# Reshaping a minibinder against an anti-sigma factor antagonist

The target was an anti-sigma factor antagonist from Nitrospirota, possibly one domain of a larger protein.

Target sequence: MVDVVVRSVKGATVVDLHGRLDYRARWQLKAVINQCCLTEPEHLIVNLEDVTFIDSAGLGFLVLAYLRFTGLKRRMTWIQPKGAMATVFDDLRLRELVPIFTTEQEALAIV

Starting minibinder: DEEYEAAKLFLKLFKKLGKASGNDSTIFFGGVKLDPDNPDDLELALRFLRSMVDDKEELEDLIKMLNSDAVQRWLRR

A model of the two together, with the target as the first chain:
């Protein structure tokens, strides 16, 4: 189960995800994206630092959420997870597809 | 026709992600291994894509993004 906390910071919306990003997270991710569309933030930051588990389903939903949000002409960036999961992101070369930062300060600096 | 191409790209995306996570073919329906050359599996992928959006316009936008040069180049890497 993934827990979601939404914060407003300097004109951006930060979505903190905690716990497991697997198949069951799809509805929570869809709900968060829908809510962000209603509030219309200029920049949505998905913070993955406190994610403890990611499988291919959870990661796939993140990529689809990025593509969906970008298709709506809205900006989304990610803050990478810690440890071994960051290595998975590097092996996949996800930075070639999605703007991914190491810290929240870096993500906030782009706008 | 464009929907089927997007479904194939979607399955390739999940397959790529599964290899890197160490959980090959872990997929959105409890680990069922999906084959992009199998029409039944493409239909499941399409139903899943439709479930991730709220209407047909959002689906069309998602399909366009899946077919984008950026996604296709990334999938080939």
């Amino acid at each position: 189960m993934v827990d979601v906390v939404v914060r407003s910071v300097k004109g951006a919306t930060v979505v903190d995800l905690h716990g497991r990003l697997d198949y069951r997270a799809r509805w929570q991710l869809k709900a968060v994206i829908n809510q962000c569309c209603l509030t219309e933030p200029e920049h949505l930051i998905v913070n993955l630092e406190d994610v403890t588990f990611i499988d291919s389903a959870g990661l796939g939903f993140l990529v689809l959420a990025y593509l969906r949000f970008t298709g709506l002409k809205r900006r989304m960036t990610w803050i990478q997870p810690k440890g071994a999961m960051a290595t998975v992101f590097d092996d996949l070369r996800l930075r070639e597809l999605v703007p991914i930062f190491t810290t929240e300060q870096e993500a906030l600096a782009i706008v | 026709d464009e929907e089927y191409e997007a479904a194939k790209l979607f399955l390739k995306l999940f397959k790529k992600l599964g290899k890197a996570s160490g959980n090959d073919s872990t997929i959105f329906f409890g680990g069922v291994k999906l084959d992009p050359d199998n029409p039944d599996d493409l239909e499941l992928a399409l139903r899943f894509l439709r479930s991730m959006v709220d209407d047909k316009e959002e689906l069309e936008d998602l399909i366009k993004m899946l077919n984008s040069d950026a996604v296709q180049r990334w999938l080939r890497r």

The binder's four helices sat against a largely hydrophobic surface. Helix 1 covered the target's Ser56 to Leu64 and reached Leu92, while helix 2 met Phe61 and Leu64. The following loop and helix 3 formed salt bridges with target Lys30 and Arg68, helices 3 and 4 shared Leu67, and the binder's Trp74 lay against Leu94 and Leu97.

All structures and outcomes here were computed, with each effect inferred by comparing predicted interfaces, and none was measured. Each mutant was built on and compared with the working design, the best so far. Replaced residues are always the binder's, and their contact partners the target's.

## Mutant 1

The replacements were Lys16 to Ile, Ser21 to Pro, Leu49 to Phe and Trp74 to Thr. Lys16 had rested on Leu92, Ser21 near Ser56 and Val88, and Leu49 on Leu64. Trp74 had covered Leu94 and Leu97 and hydrogen-bonded to the backbone of Leu92 and Arg93. Predicted affinity fell sharply, and the binder could not be placed reliably. Losing the large indole may have contributed.

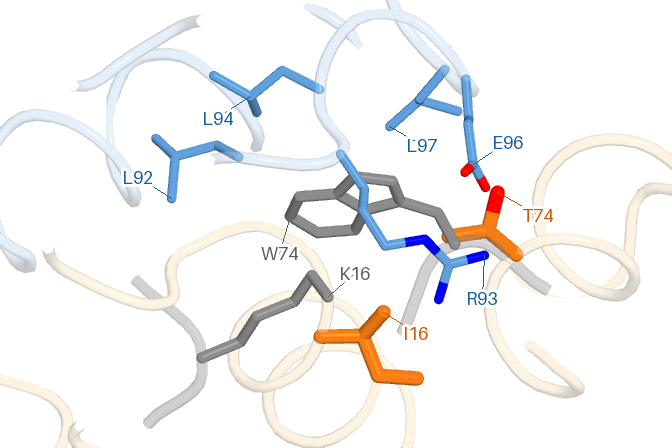
Trp74 to Thr and Lys16 to Ile near target Leu92, Arg93, Leu94 and Leu97, with old side chains gray, new ones orange and target residues blue. Here and below, any dashes link polar atoms that lie close in one sampled model; the discussion ignores those that don't recur across predictions.

## Mutant 2

Met52 to Gln came with Met65 to Gln. Met52 had bonded to Arg68 through its backbone, and Met65 had lain across Leu67, Thr70 and Gly71. Predicted binding was improved, making this the working design. Both glutamines kept those contacts, Gln52 added Leu64, and binder Asp61 reached target Gly71. Glutamine's similar length and polar tip may suit these partly polar sites.

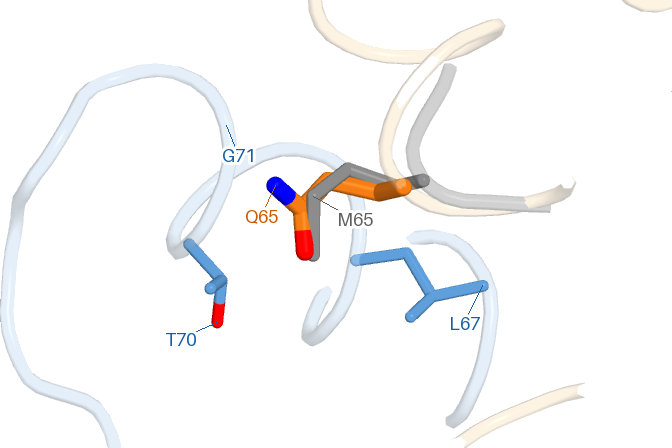
Met65 to Gln beside target Leu67, Thr70 and Gly71.

## Mutant 3

This mutant combined Leu13 to Asn, Phe14 to Asn, Gly18 to Ser and Phe28 to Tyr. Leu13 had touched Val63, Phe14 Ser56 and Ala57, and Phe28 Phe61, while Gly18 grazed Ser56. Predicted binding was reduced. Tyr28 retained Phe61 and added Gly60, but both asparagines largely withdrew, probably too short and polar for this surface.

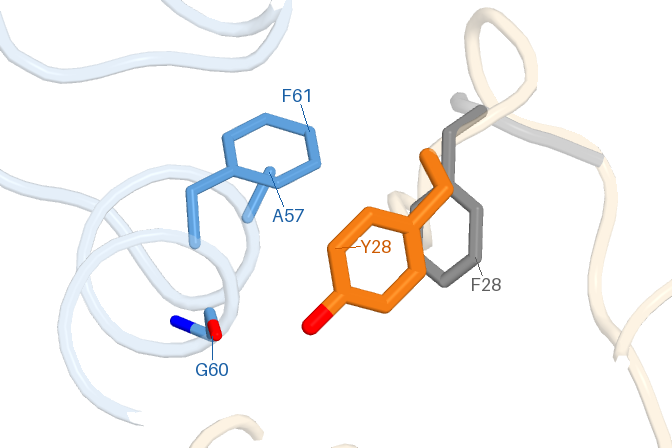
Phe28 to Tyr with target Ala57, Gly60 and Phe61.

## Mutant 4

Lys16 to Ser and Leu49 to Trp altered the residues lying on Leu92 and Leu64, respectively. Predicted affinity dropped steeply. Ser16 scarcely reached Leu92, and although Trp49 still met Leu64, binder residues 52 and 53 lost their contacts with Arg68. The bulky ring may have displaced the end of helix 2.

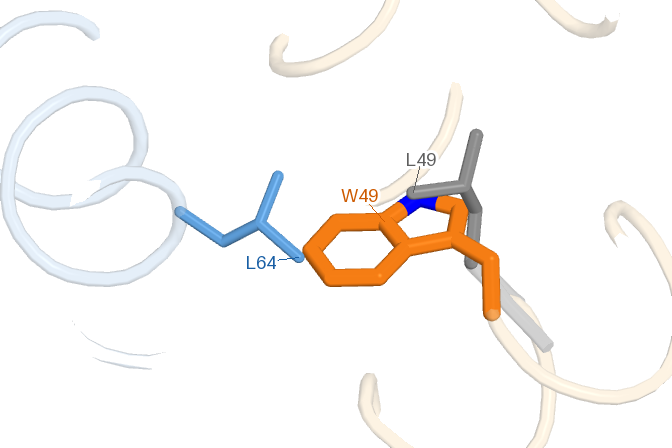
Leu49 to Trp at target Leu64.

## Mutant 5

Next came Phe10 to Tyr, Ala20 to Pro, Glu58 to Leu and Asp61 to Glu. The old residues had contacted Leu64, Leu92, Arg68 with Leu72, and Gly71, respectively. Predicted binding was greatly reduced. Tyr10 and Glu61 kept their partners, but Leu58 could not form the Arg68 salt bridge. Pro20 and binder Leu17 both left Leu92, perhaps because proline distorted the exit from helix 1.

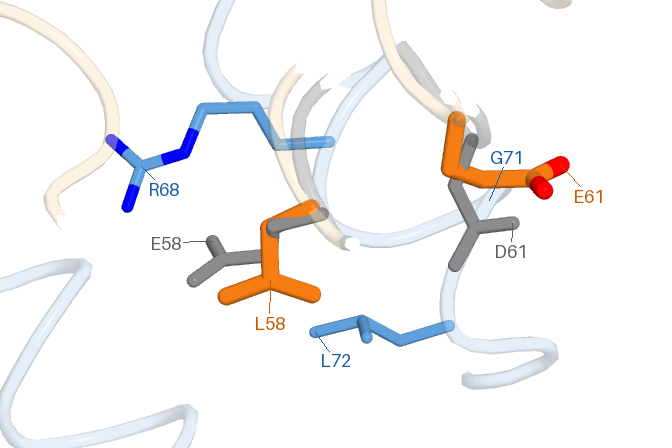
Glu58 to Leu and Asp61 to Glu near target Arg68, Gly71 and Leu72.

## Mutant 6

Ser25 to Gly, Ile27 to Ala, Ser51 to Asp and Trp74 to Phe were made together. Ser25 had met Ser56 and Ala57, Ile27 had brushed Tyr23, Ser51's backbone had bonded to Lys30, and Trp74 had occupied its site by Leu94. Predicted binding was essentially unchanged. Gly25 and Ala27 made little or no contact, but Asp51 kept the backbone bond. Phe74 still covered Leu94 and Leu97, which apparently sufficed without the indole's hydrogen bonding.

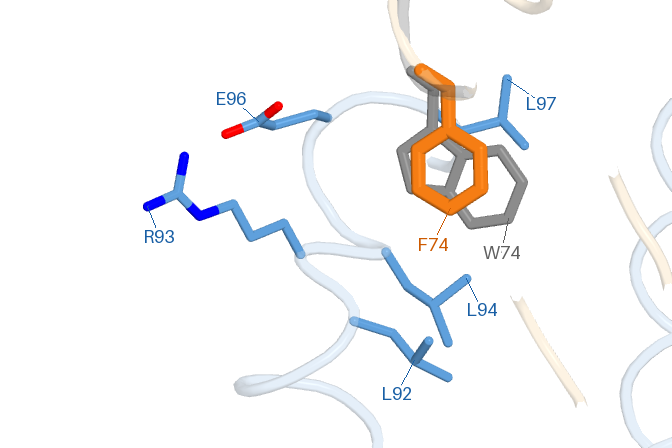
Trp74 to Phe beside target Leu92, Arg93, Leu94 and Leu97.

## Mutant 7

Glu60 to Arg reversed a charge in helix 3 that had no stable partner. Predicted affinity held level. Arg60 found no partner either, so its charge probably mattered little.

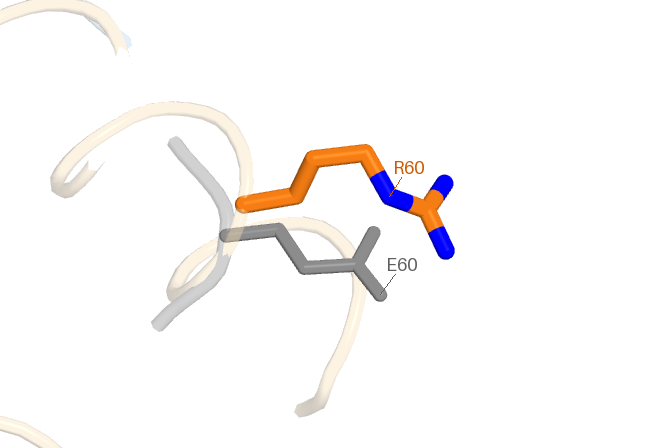
Glu60 to Arg, with no target residue near enough to draw.

## Mutant 8

The replacements were Lys16 to Asn, Gln52 to Ile, Asp61 to Phe and Leu62 to Val. Lys16 had touched Leu92, Gln52 Leu64 and Arg68, Asp61 Gly71, and Leu62 Leu64, Leu67 and Arg68. Predicted affinity fell a long way. Ile52 gained target Phe61 but lost the Arg68 bond, and the new phenylalanine added Leu72. Asn16 hardly met Leu92 and Val62 kept only Arg68, suggesting that both were too short.

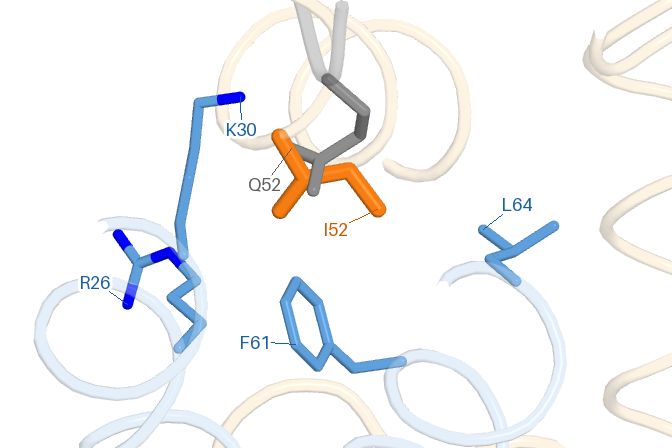
Gln52 to Ile among target Arg26, Lys30, Phe61 and Leu64.

## Mutant 9

Gln52 to Arg and Leu62 to Gln, both at residues touching Leu64 and Arg68, joined Gln65 to Leu and Ala70 to Gly. Gln65 had spanned Leu67, Thr70 and Gly71, and Ala70 had grazed Leu97. Predicted binding was much reduced. Arg52 lay near target Arg26, a likely repulsion, and Gln62 traded hydrophobic packing for a hydrogen bond to Leu64's backbone. Leu65 lost Thr70, and Gly70 made no lasting contact.

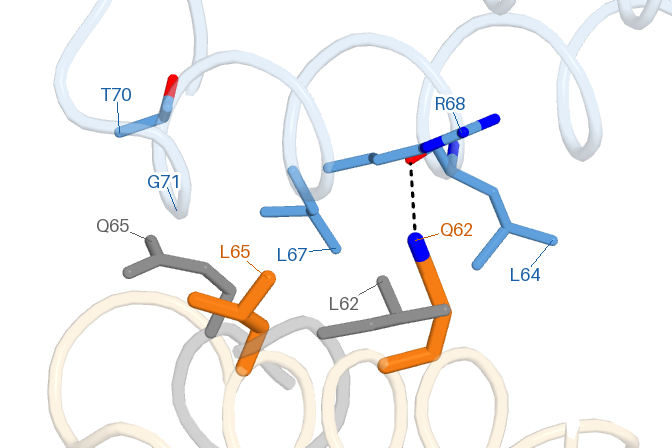
Gln65 to Leu and Leu62 to Gln along target Leu64, Leu67, Arg68, Thr70 and Gly71.

## Mutant 10

This mutant carried Ser25 to His, Leu49 to Trp, Gln65 to Tyr and Val71 to Phe. Ser25 had met Ser56 and Ala57, Leu49 had touched Leu64, and the other two had shared Leu67. Predicted affinity fell heavily. Phe71 added Leu97, but His25 disengaged, Tyr65 lost Thr70 and Trp49 only skimmed Leu64. The same Arg68 contacts vanished as in mutant 4, casting suspicion on Trp49.

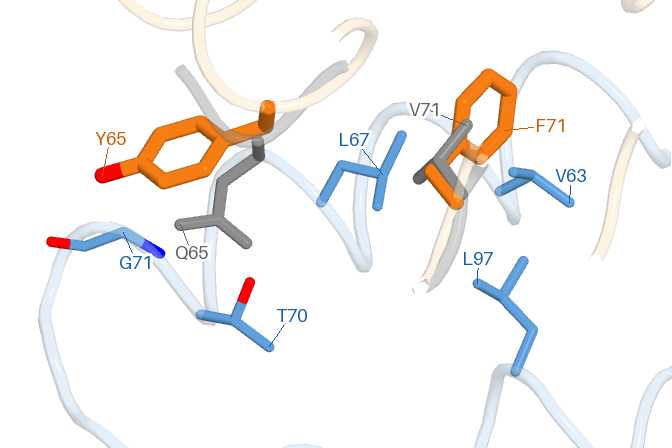
Gln65 to Tyr and Val71 to Phe near target Val63, Leu67, Thr70, Gly71 and Leu97.

## Mutant 11

Gly30 to Arg put a long side chain at a loop position without a regular partner. Predicted binding was unchanged. Arg30 merely brushed target Tyr23, presumably too lightly to matter.

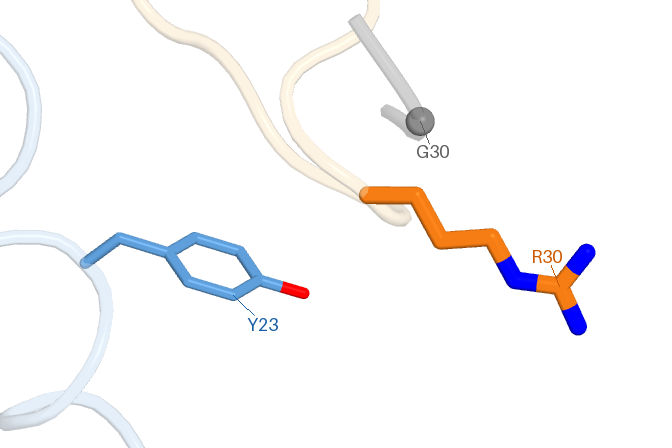
Gly30 to Arg near target Tyr23.

## Mutant 12

Ser21 to Gln, Asn23 to Leu, Gly30 to Arg and Asp69 to Glu were combined. Ser21 and Asn23 had only grazed Ser56, and the others had no stable contacts. Predicted affinity rose, and all four entered the working design. Leu23 packed against Asp55, Met85 and Val88, while Gln21 lightly met Val88 and Asp91, and Arg30 and Glu69 stayed clear. Covering this hydrophobic patch was the likeliest benefit, though Leu23 was not tested alone.

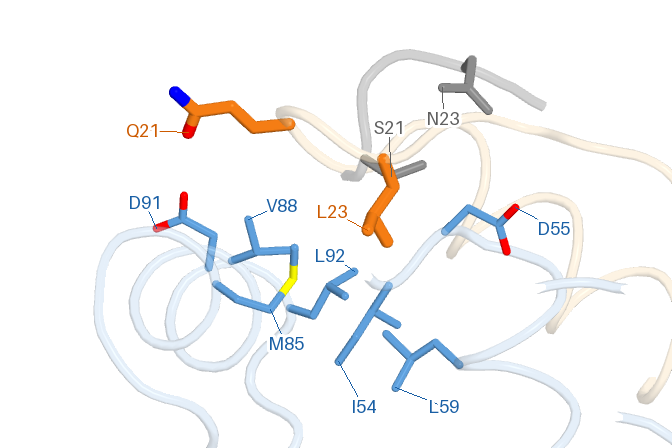
Asn23 to Leu and Ser21 to Gln near target Asp55, Met85, Val88 and Asp91, with the old binder overlaid on the new pose.

## Mutant 13

Val71 to Phe, at a helix 4 residue resting on Leu67, was now made alone. Predicted binding was improved, and the working design took it up. The ring reached both Leu67 and Leu97, probably filling space that valine left open. Mutant 10's other replacements had apparently masked this benefit.

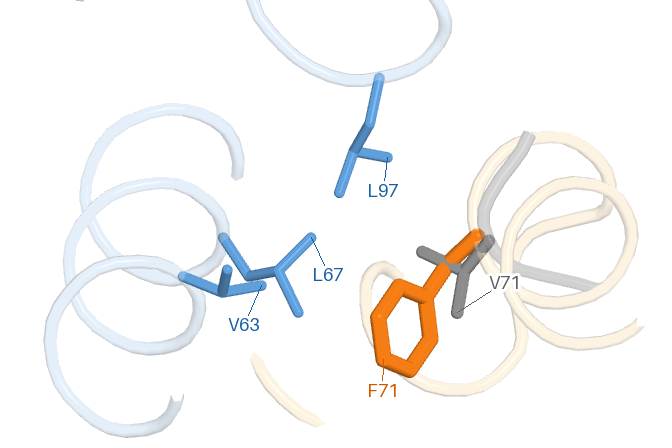
Val71 to Phe with target Val63, Leu67 and Leu97.

## Mutant 14

Trp74 to Phe by itself changed the ring that covered Leu94 and Leu97 and bonded to the nearby backbone. Predicted affinity stayed about the same. Phe74 kept the packing without the hydrogen bonding, so hydrophobic coverage seemed the more important role. Trp74 was retained.

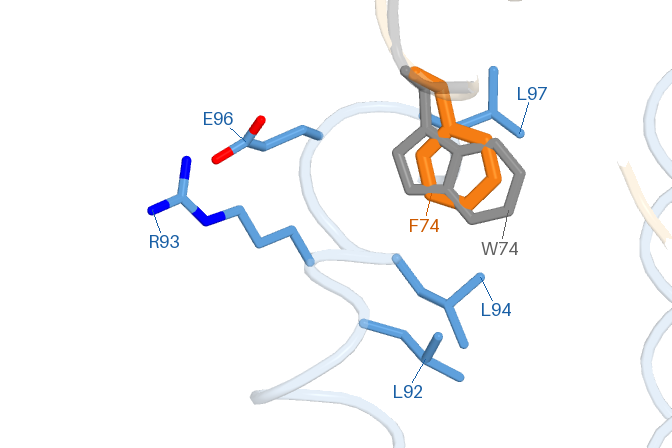
Trp74 to Phe against target Leu92, Arg93, Leu94 and Leu97.

## Mutant 15

The replacements were Leu23 to Met, Asp24 to Tyr, Val53 to Gln and Glu58 to Asp. Leu23 had covered the Met85 and Val88 patch, Asp24 had touched Phe53 and paired backbones with Ser56, and the other two had met Arg68. Predicted binding was severely reduced. Met23 kept only Asp55, and Tyr24 lost the backbone pairing, suggesting a dislodged loop. Gln53 stayed on Arg68, but the shorter Asp58 lost the salt bridge.

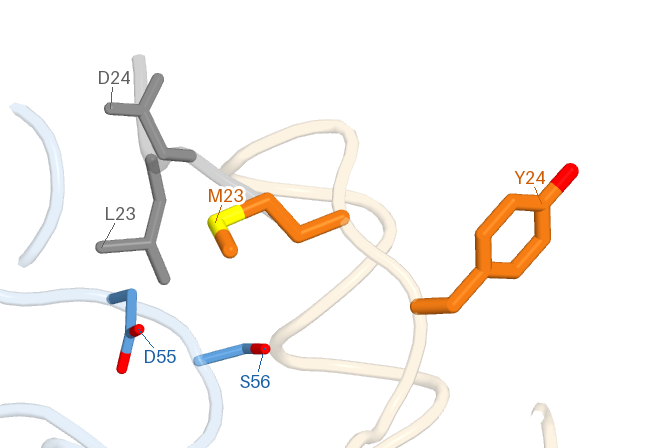
Leu23 to Met and Asp24 to Tyr by target Asp55 and Ser56, with the old binder superposed on the new pose.

## Mutant 16

Phe14 to Ala, Phe29 to Arg, Glu58 to Arg and Leu66 to Phe came together. Phe14 had covered Ala57, Gly60 and Phe61, Phe29 had grazed Tyr23, Glu58 had bridged to Arg68, and Leu66 had touched Leu67. Predicted binding was about unchanged. The first three positions lost contact, while Phe66 added Leu64 and binder Ile27 and Phe48 gained Tyr23. The contacts did not readily explain this tolerance, but neither Phe14 nor the salt bridge appeared indispensable.

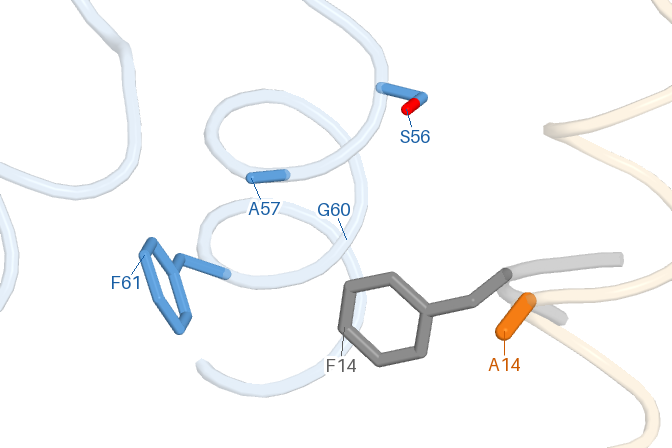
Phe14 to Ala over target Ser56, Ala57, Gly60 and Phe61.

## Mutant 17

Arg77 to Asn replaced the terminal residue, which had formed a salt bridge with Glu96 while lying near the like-charged Arg93. Predicted affinity held steady. Asn77 hydrogen-bonded to Glu96, and the lost attraction and relieved repulsion may have cancelled.

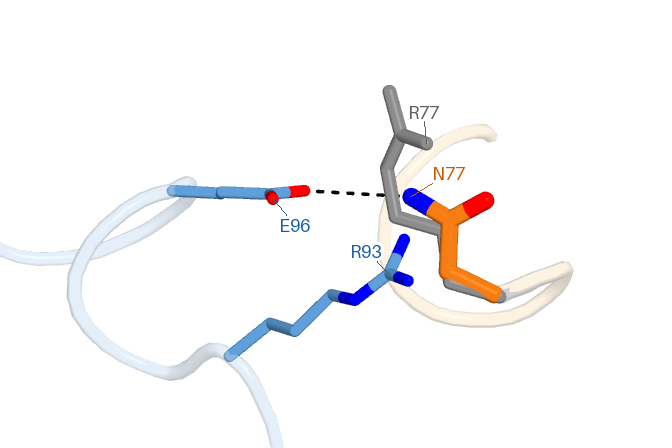
Arg77 to Asn beside target Arg93 and Glu96.

## Mutant 18

This mutant had Asp24 to Pro, Gln52 to Glu, Asp54 to Gly and Arg77 to Gln. Asp24 had met Phe53 and Ser56, Gln52 Lys30 and Arg68, and Arg77 Arg93 and Glu96, while Asp54 only grazed Asn34. Predicted affinity rose, giving a new working design. Pro24 kept the backbone pairing and added Asp55, Glu52 formed a salt bridge with Arg26, Gly54 skimmed Arg68, and Gln77 hydrogen-bonded to Arg93 and Glu96. Better charge matching and a stiffer loop were plausible but inseparable causes.

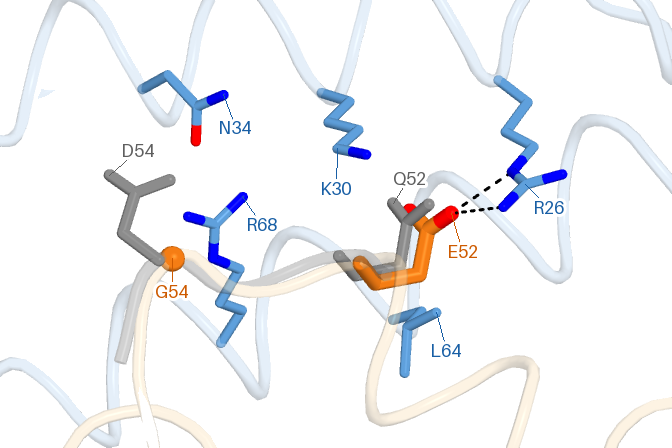
Gln52 to Glu and Asp54 to Gly near target Arg26, Lys30, Asn34, Leu64 and Arg68.

## Mutant 19

Phe14 to Ser, Leu17 to His, Leu49 to Trp and Trp74 to Tyr were combined. Phe14 had covered Ala57, Gly60 and Phe61, and Leu17 Ser56, Leu59 and Leu92. Leu49 had brushed Leu64, and Trp74 had lain on Leu94 and Leu97. Predicted binding was drastically reduced, with no trustworthy placement of the binder. Polar groups on helix 1 and bulk at position 49 were reasonable suspects.

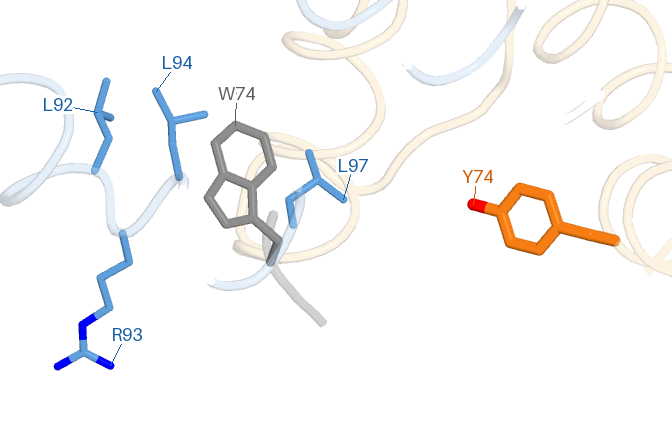
Trp74 to Tyr near target Leu92, Arg93, Leu94 and Leu97, with the mutant overlaid on the earlier design's pose.

## What the target wants from a binder

The best design was mutant 18, which accumulated the replacements of mutants 2, 12 and 13. Its predicted binding was far better than the starting design's, with a confidently modelled interface.

Final sequence: DEEYEAAKLFLKLFKKLGKAQGLPSTIFFRGVKLDPDNPDDLELALRFLRSEVGDKEELEDLIKQLNSEAFQRWLRQ

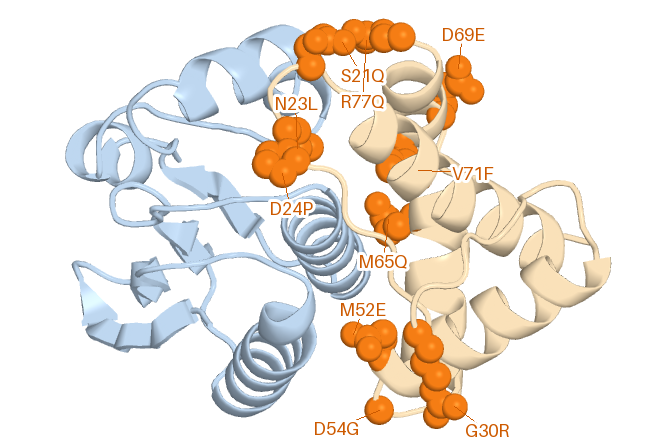
The final complex, with the target pale blue, the binder pale orange and side chains that differ from the start as orange spheres.

The predictions favored broad hydrophobic coverage. Binder positions 10, 13, 14 and 17 laid nonpolar side chains over the target's Ser56 to Leu64 stretch, with Leu62 spanning target Leu64 and Leu67. Binder Leu23 covered the Met85 and Val88 patch, and Pro24 kept the backbone pairing with target Ser56. Phenylalanine at binder position 71, bridging Leu67 and Leu97, was the only gain shown in isolation. Position 74 accepted either tryptophan or phenylalanine.

Around the edges, the favored designs placed glutamate at binder position 52 against target Arg26, glutamine at 65 by Thr70, and glutamine at 77 between Arg93 and Glu96.

The predictions argued against aromatic bulk at binder position 49, a positive charge at 52, shorter or polar residues at 62, polar residues on helix 1's hydrophobic face, and replacing Lys16. Each occurred only alongside other replacements, so these remain cautions rather than established causes.